User: The target is a four helix bundle protein from Bacteroidota.

Target sequence: MKSHKDLDIYNLAFEYAVEVHKLTLKLPKYELYEQGSQVRRSSKSIKDNIIEGYGRKAYKNDFIKFLIYAYASLLECKSQLEMISQLYPDLEVESMIVKYDELGAKIYKFTNYVESNWKTNR

Starting Fv, numbered sequentially along each chain: VH: QVQLVQSGAEVKKPGSSVKVSCKASGGSFSNYDVIWVRQAPGQGLEWMGRIDFDTGTTNYAQKFQGRVTITADKSTTTAYMELSSLRSEDTAVYYCARTGFEGGSIIIGDWGQGTLVTVSS VL: DIQMTQSPSTLSASVGDRVTITCRASQSILNFLAWYQQKPGKAPKLLIYKASSLYSGVPSRFSGSGSGTEFTLTISSLQPDDFATYYCQQLLLLPRTFGQGTKLEIK

Structure prediction before any mutation:
Amino acid sequence: MKSHKDLDIYNLAFEYAVEVHKLTLKLPKYELYEQGSQVRRSSKSIKDNIIEGYGRKAYKNDFIKFLIYAYASLLECKSQLEMISQLYPDLEVESMIVKYDELGAKIYKFTNYVESNWKTNR
Amino acid sequence: QVQLVQSGAEVKKPGSSVKVSCKASGGSFSNYDVIWVRQAPGQGLEWMGRIDFDTGTTNYAQKFQGRVTITADKSTTTAYMELSSLRSEDTAVYYCARTGFEGGSIIIGDWGQGTLVTVSS
Amino acid sequence: DIQMTQSPSTLSASVGDRVTITCRASQSILNFLAWYQQKPGKAPKLLIYKASSLYSGVPSRFSGSGSGTEFTLTISSLQPDDFATYYCQQLLLLPRTFGQGTKLEIK
């Protein structure tokens, strides 16, 4: 790997954060700064944790730690999208939830791959 | 160096079912997806479905939804694909494949040898 | 479902030729595209992943390019072993659809 952009999980997390940002602009005005703000922050946090883990990848346990944080941010983001789906069914948020389910599985599997394949003294 | 070994060729009558096995040898399915792809004679590759080998979570192409069942047996490192209500147009070679990692990318690099299923009356 | 369309369906060429096969997605798939080679009676063999990355053991005369909706597989100097059918596949969304294939034949 030469860059964090070689990570499938980073590229997907980035693309999905852009999609979530655009989706939240369709919410009622008062939600833009409430639920919209929350889910914009959590969706961007996924990629931010992945890139922080990548920056620490020389240390296996640090890389894994930030991949776990990315997964936790993903769960937060999904929960917020599920709430929005219940309150605003016309926004068709469910396709994003399915995308995040798949991304979550990818982060989990990549974390296990790092656990098995990274050699480090920490 | 994983080898995916599939069960042997089968001849089936319309309306019956077939169950094809895919066993990992010299490796594992743990932490990977097993996918199923078919190819009718003279035709292209057609994605059928996948299973997360560890969790059992499946996804199927809409064309096969309701007729295909993909399962995993962790104790034998074997995945299965069962296709029901067979028709003559289901005559094909059925391949299993395993995902893998090439650096930070998920690839499909390990394929079984294929299993010919012939549906004829 | 994302539709993957290859062109041409059949391509006739001679040893030493430079050949180009294209693959078009019905919507953006970023760079989540793989190319496969398949010979009669054999399973597909991975050539290119992530649109442009050469898989281990694949000869350097194979190259891939593109992103978004338009992708190209190029063989710079065709060898006898390269006469086969080529498939693209998108790996962004489920189902992971394949193109219909391009048969590369000797002229």

Model: All structures and binding effects described here are computed predictions rather than measurements.

User: Is predicted binding up, down or flat after VH F101A?

Model: Down, sharply. In CDR-H3, VH Phe101 lies against target Lys109, Phe110 and Tyr113. With alanine, the complex cannot be modelled reliably, which suggests that the ring's broad hydrophobic surface anchors the loop.

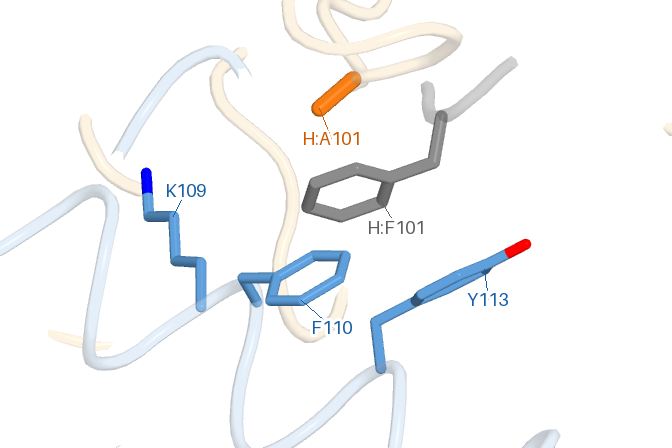
VH F101A overlaid on the parent's pose, with the old side chain gray, the new one orange, and target Lys109, Phe110 and Tyr113 blue. In every panel, a dashed line is a polar contact in that particular model; the discussion ignores those that don't recur across predictions.

User: Characterise the predicted effect of VL L92F.

Model: Neutral. In CDR-L3, VL Leu92 only grazes target Leu12 and Glu102. Phenylalanine makes fuller hydrophobic contact with that leucine, but without a clear benefit, so the parent sequence stays.

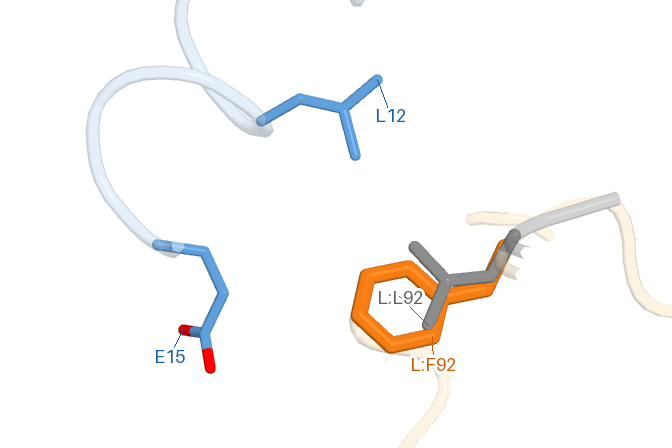
VL L92F beside target Leu12 and Glu15.

User: With VH F101Y, G103E, G104S and S105P together, is modelled binding stronger or weaker?

Model: Much weaker, with no dependable pose. The parent's CDR-H3 hydrogen-bonds to target Asp8 through the VH Gly104 backbone and VH Ser105. Proline cannot donate such a bond, and replacing two glycines restricts the loop, but no single substitution can be blamed.

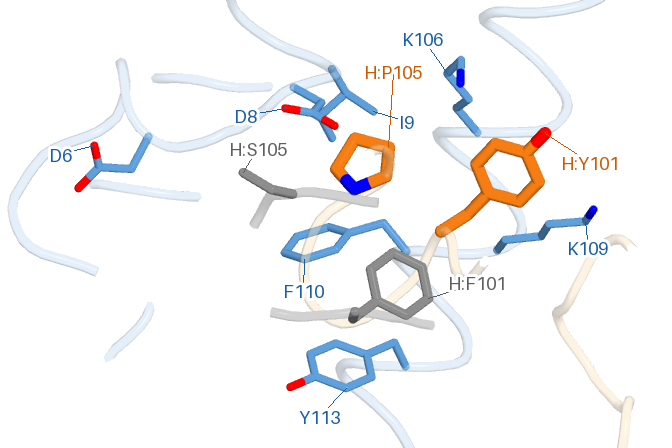
VH F101Y and S105P overlaid on the parent's pose, near target Asp8, Lys109, Phe110 and Tyr113.

User: Is VL L30S a predicted upgrade?

Model: No, a downgrade. VL Leu30 in CDR-L1 rests against target Glu15, which the short, polar serine scarcely reaches. VH Asn31 also trades its hydrogen bonds to target Lys109 and Asn112 for one to Ser116. The lost packing is a plausible cause.

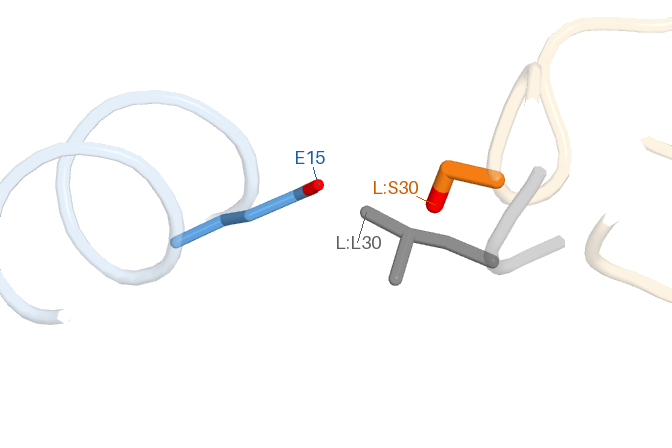
VL L30S beside target Glu15.

User: If a design with VH G104E and VL F32V, L92Q and L94K were built, would it outbind the parent sequence?

Model: Probably not; it is predicted to fall far short. VH Glu104 forms a salt bridge with target Lys2, VL Lys94 forms one with target Glu102, and VL Gln92 hydrogen-bonds to target Tyr16. However, the backbone bond from VH 104 to target Asp8 disappears, and VL Val32 loses the ring's contacts with target Asp8, Asn11 and Leu12. Those losses may outweigh the new polar pairs.

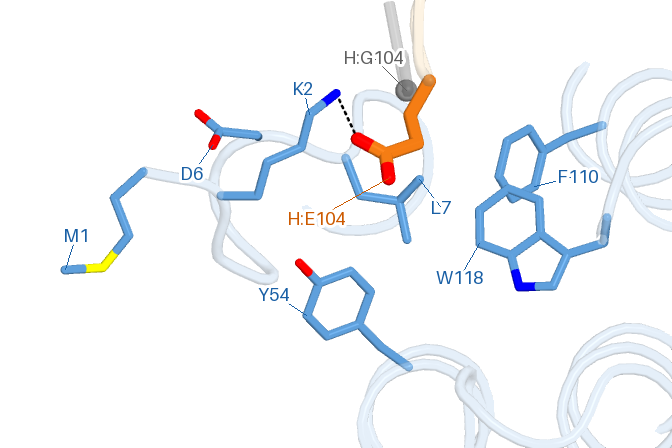
VH G104E among target residues including Lys2, Leu7 and Phe110.

User: And VH G104A alone: up, down or flat?

Model: Far down in the prediction. VH Gly104 bonds backbone to backbone with target Asp8, and adding just a methyl leaves no trustworthy pose. The loop may depend on a conformation that glycine adopts easily.

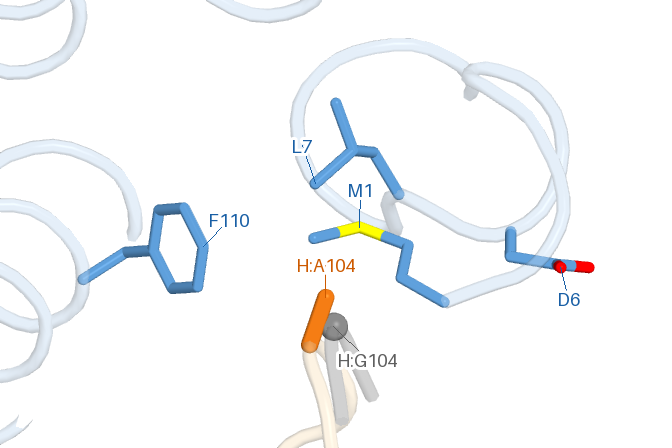
VH G104A near target Met1, Asp6, Leu7 and Phe110.

User: How would you characterise VH G104D?

Model: Neutral: computed binding is essentially unaltered. The aspartate touches target Leu7, Asp8 and Phe110 and hydrogen-bonds to the backbone of target Asp8 and Ile9. These bonds may offset the loss of glycine's bond and the nearby negative charge of target Asp8. The parent keeps glycine.

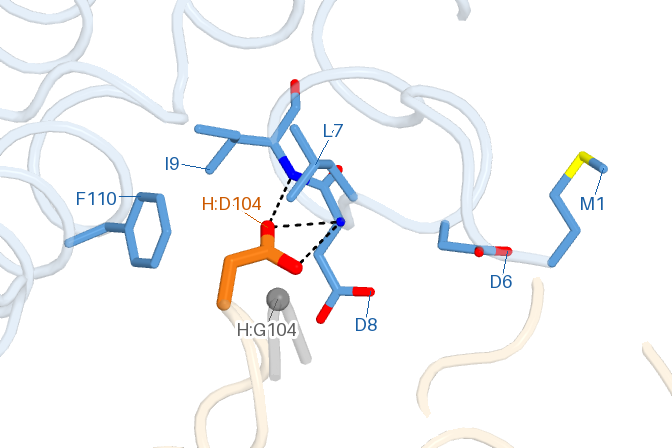
VH G104D with target Leu7, Asp8, Ile9 and Phe110.

User: Stronger or weaker for VH G104R?

Model: Predicted to be much weaker. A positive charge might seem suited to target Asp8, yet no reliable pose emerges. Arginine is probably too long to replace glycine's close backbone contact as aspartate does.

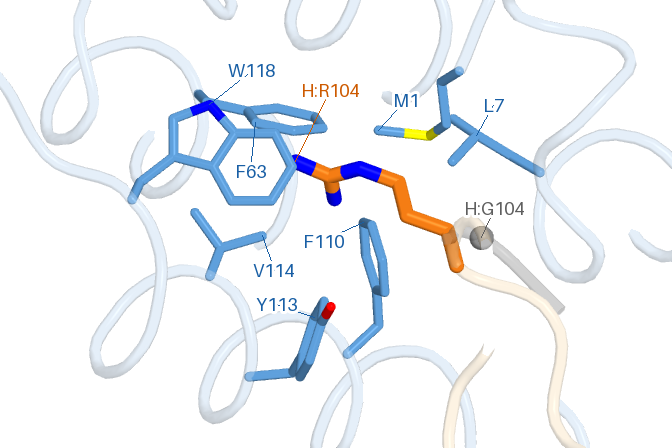
VH G104R overlaid on the parent's pose, near target Leu7, Phe110, Tyr113 and Trp118.

User: Is VH G103P an upgrade?

Model: No, a large predicted downgrade, and the binding pose becomes uncertain. VH Gly103 only brushes target Phe110 and Tyr113, so there is little contact to lose. Proline's rigid backbone may instead distort the neighbouring stretch that binds target Asp8.

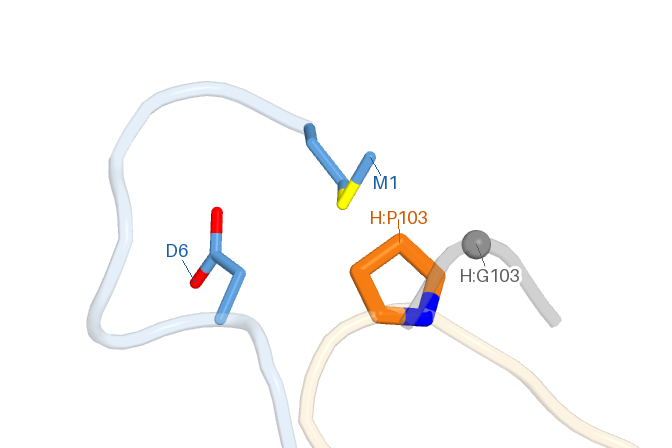
VH G103P overlaid on the parent's pose, near target Met1 and Asp6.

User: Would a VH G104H design beat the parent sequence?

Model: Probably not; its modelled binding falls far short. Histidine keeps the backbone bond to target Asp8 and adds contacts with target Leu7, Tyr54, Lys57, Phe110 and Trp118. These contacts do not explain the drop.

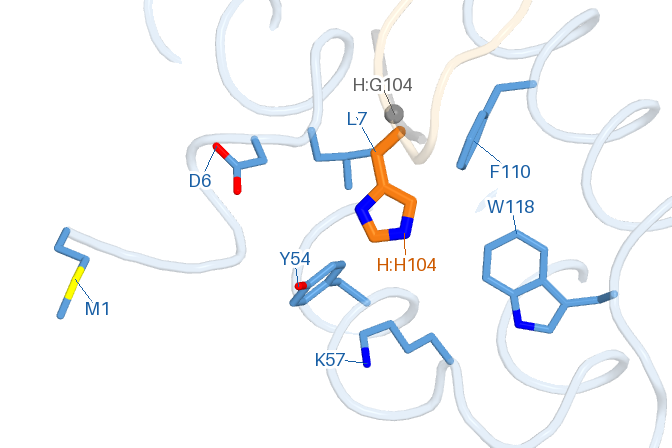
VH G104H among target Leu7, Tyr54, Lys57, Phe110 and Trp118.

User: Up, down or flat after combining VH N31S, G104S and S105I with VL F32Y?

Model: Steeply down in the prediction, with no convincing pose. In the parent, VH Asn31 of CDR-H1 hydrogen-bonds to target Lys109 and Asn112, while the other three positions all contact target Asp8. Isoleucine removes the hydroxyl of VH Ser105, but its share of the damage cannot be separated.

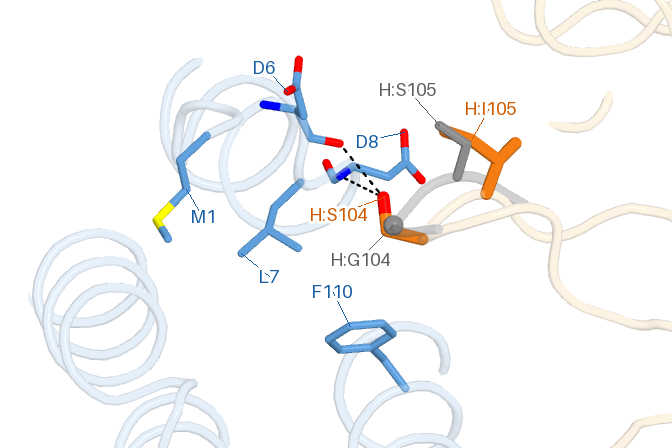
VH G104S and S105I near target Leu7, Asp8 and Phe110.

User: Characterise the effect of VH I106E.

Model: Favourable: predicted binding improves, and this design becomes the parent sequence. The CDR-H3 position loses its backbone hydrogen bond to target Asp8, and glutamate makes only glancing contact there. Elsewhere, the VL Leu91 backbone bonds to target Lys106, VL Leu92 settles against target Leu12, and VH Asn31 shifts its bonding to target Ser116. The benefit may be indirect, since the glutamate's own contacts do not account for it.

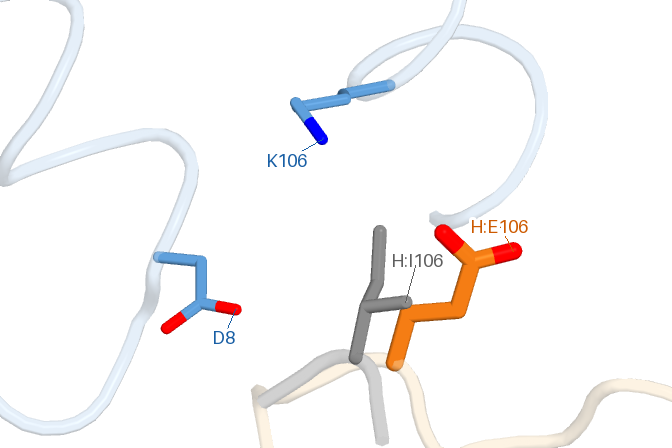
VH I106E with target Asp8 and Lys106.

User: On that parent, is VL R96W stronger or weaker?

Model: Neither; it is predicted to be about equal and is not kept. VL Arg96 in CDR-L3 forms a salt bridge with target Glu102 but sits near the positive target Lys106. Tryptophan only skims target Lys106 and Lys109. Removing both an attraction and a repulsion may cancel out.

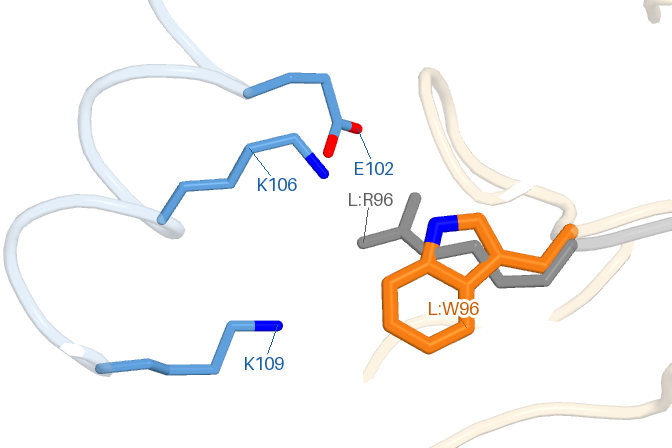
VL R96W with target Glu102, Lys106 and Lys109.

User: Are VL F32I, L92F, L94S and R96W together an upgrade?

Model: Yes, a predicted upgrade, and all four join the parent sequence. VL Ile32 preserves contact with target Asp8 and Leu12, while VL Phe92 spans target Leu12 and Tyr16. VL Ser94 keeps a backbone bond to target Glu102 and adds a side-chain one, and VL Trp96 now bonds to that glutamate too. L92F and R96W were each neutral alone, so the gain may need the combination or come from the other two substitutions.

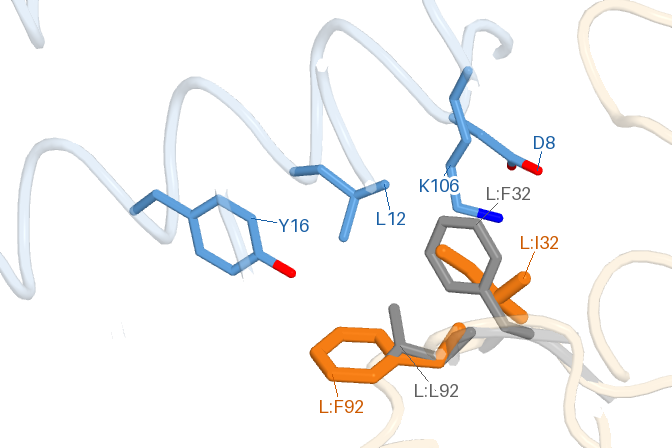
VL L92F and F32I with target Asp8, Leu12, Tyr16 and Lys106.

User: Would adding VL L30I beat this parent?

Model: Probably not; they are predicted to be even, so leucine stays. VL Leu30 now touches target Asn11, Leu12 and Glu15, whereas isoleucine keeps only Glu15. Given the serine result, hydrophobic bulk against that glutamate's side chain seems to be what counts.

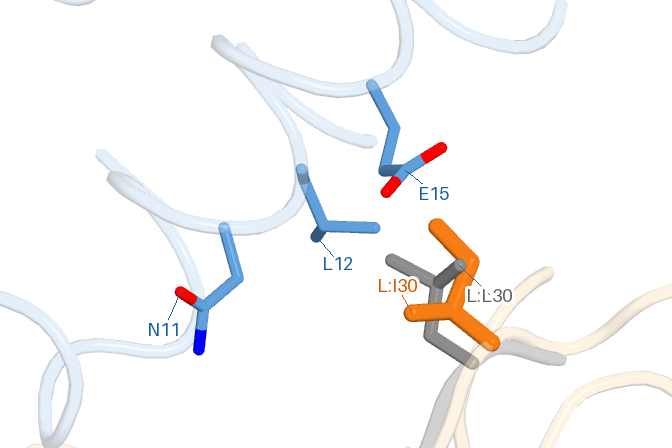
VL L30I beside target Asn11, Leu12 and Glu15.

User: Up, down or flat after VH G103R?

Model: Flat in the prediction, so the parent is unchanged. VH Gly103 is just within reach of target Met1, while arginine forms a salt bridge with target Asp6. That pair may be too exposed to add much. The position evidently accepts a long side chain, which supports a backbone explanation for the proline result.

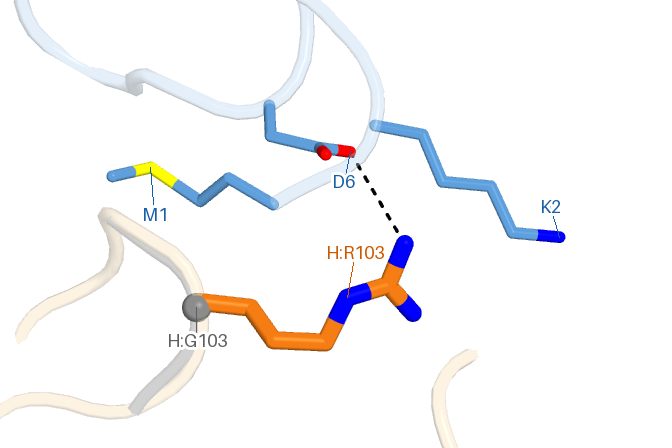
VH G103R near target Met1, Lys2 and Asp6.

User: Characterise the effect of VH F101L.

Model: Unfavourable: predicted binding suffers, and phenylalanine stays. Leucine still meets target Phe110 and Tyr113 but loses Lys109. VH Glu106 gains a salt bridge with target Lys106, while VL Trp96 loses its bond to target Glu102. Together with the alanine result, this suggests that a smaller hydrophobe only partly replaces the ring.

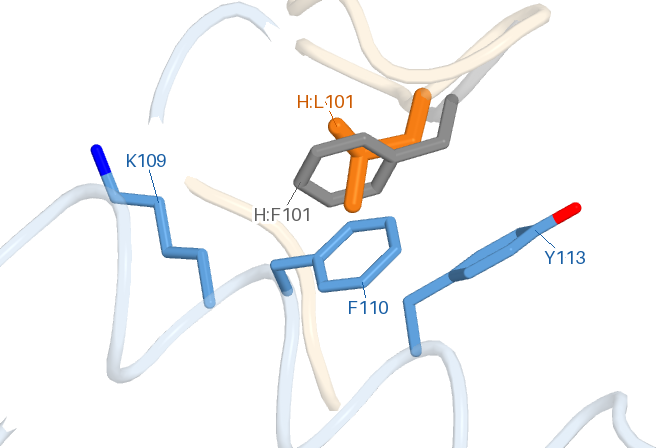
VH F101L against target Lys109, Phe110 and Tyr113.

User: Which design is best overall?

Model: The one carrying VH I106E and VL F32I, L92F, L94S and R96W. It is predicted to bind far better than the starting Fv, with a confidently modelled interface.

Final sequence: VH: QVQLVQSGAEVKKPGSSVKVSCKASGGSFSNYDVIWVRQAPGQGLEWMGRIDFDTGTTNYAQKFQGRVTITADKSTTTAYMELSSLRSEDTAVYYCARTGFEGGSEIIGDWGQGTLVTVSS VL: DIQMTQSPSTLSASVGDRVTITCRASQSILNILAWYQQKPGKAPKLLIYKASSLYSGVPSRFSGSGSGTEFTLTISSLQPDDFATYYCQQLFLSPWTFGQGTKLEIK

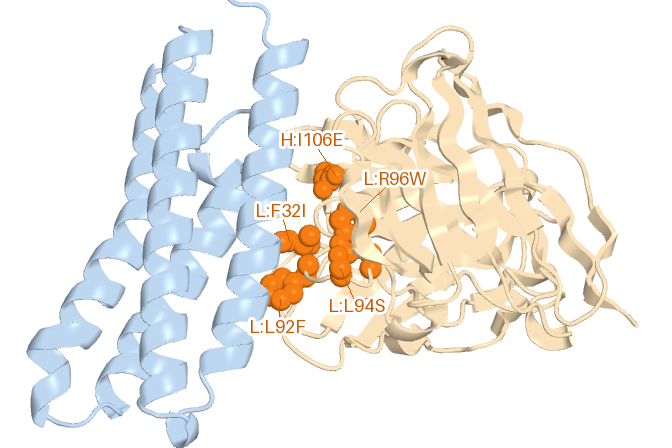
The final complex, with the target pale blue, the binder pale orange and side chains that differ from the start as orange spheres.

User: What does this target want from a binder?

Model: The predictions favour phenylalanine at VH 101 against target Lys109, Phe110 and Tyr113, with VH Gly104 and Ser105 hydrogen-bonding to target Asp8. They prefer glutamate to isoleucine at VH 106. VH Asp33 and Asp52 pair with target Lys109, although neither is varied here.

In VL, they favour hydrophobic side chains at 30, 32 and 92 around target Leu12, Glu15 and Tyr16, together with hydrogen-bond donors at 94 and 96 for target Glu102.

They argue against shrinking VH Phe101, serine at VL 30 and proline at VH 103. VH Gly104 is best left alone, since aspartate is the only tested replacement that holds level. An extra salt bridge or a larger contact area does not by itself bring better predicted binding.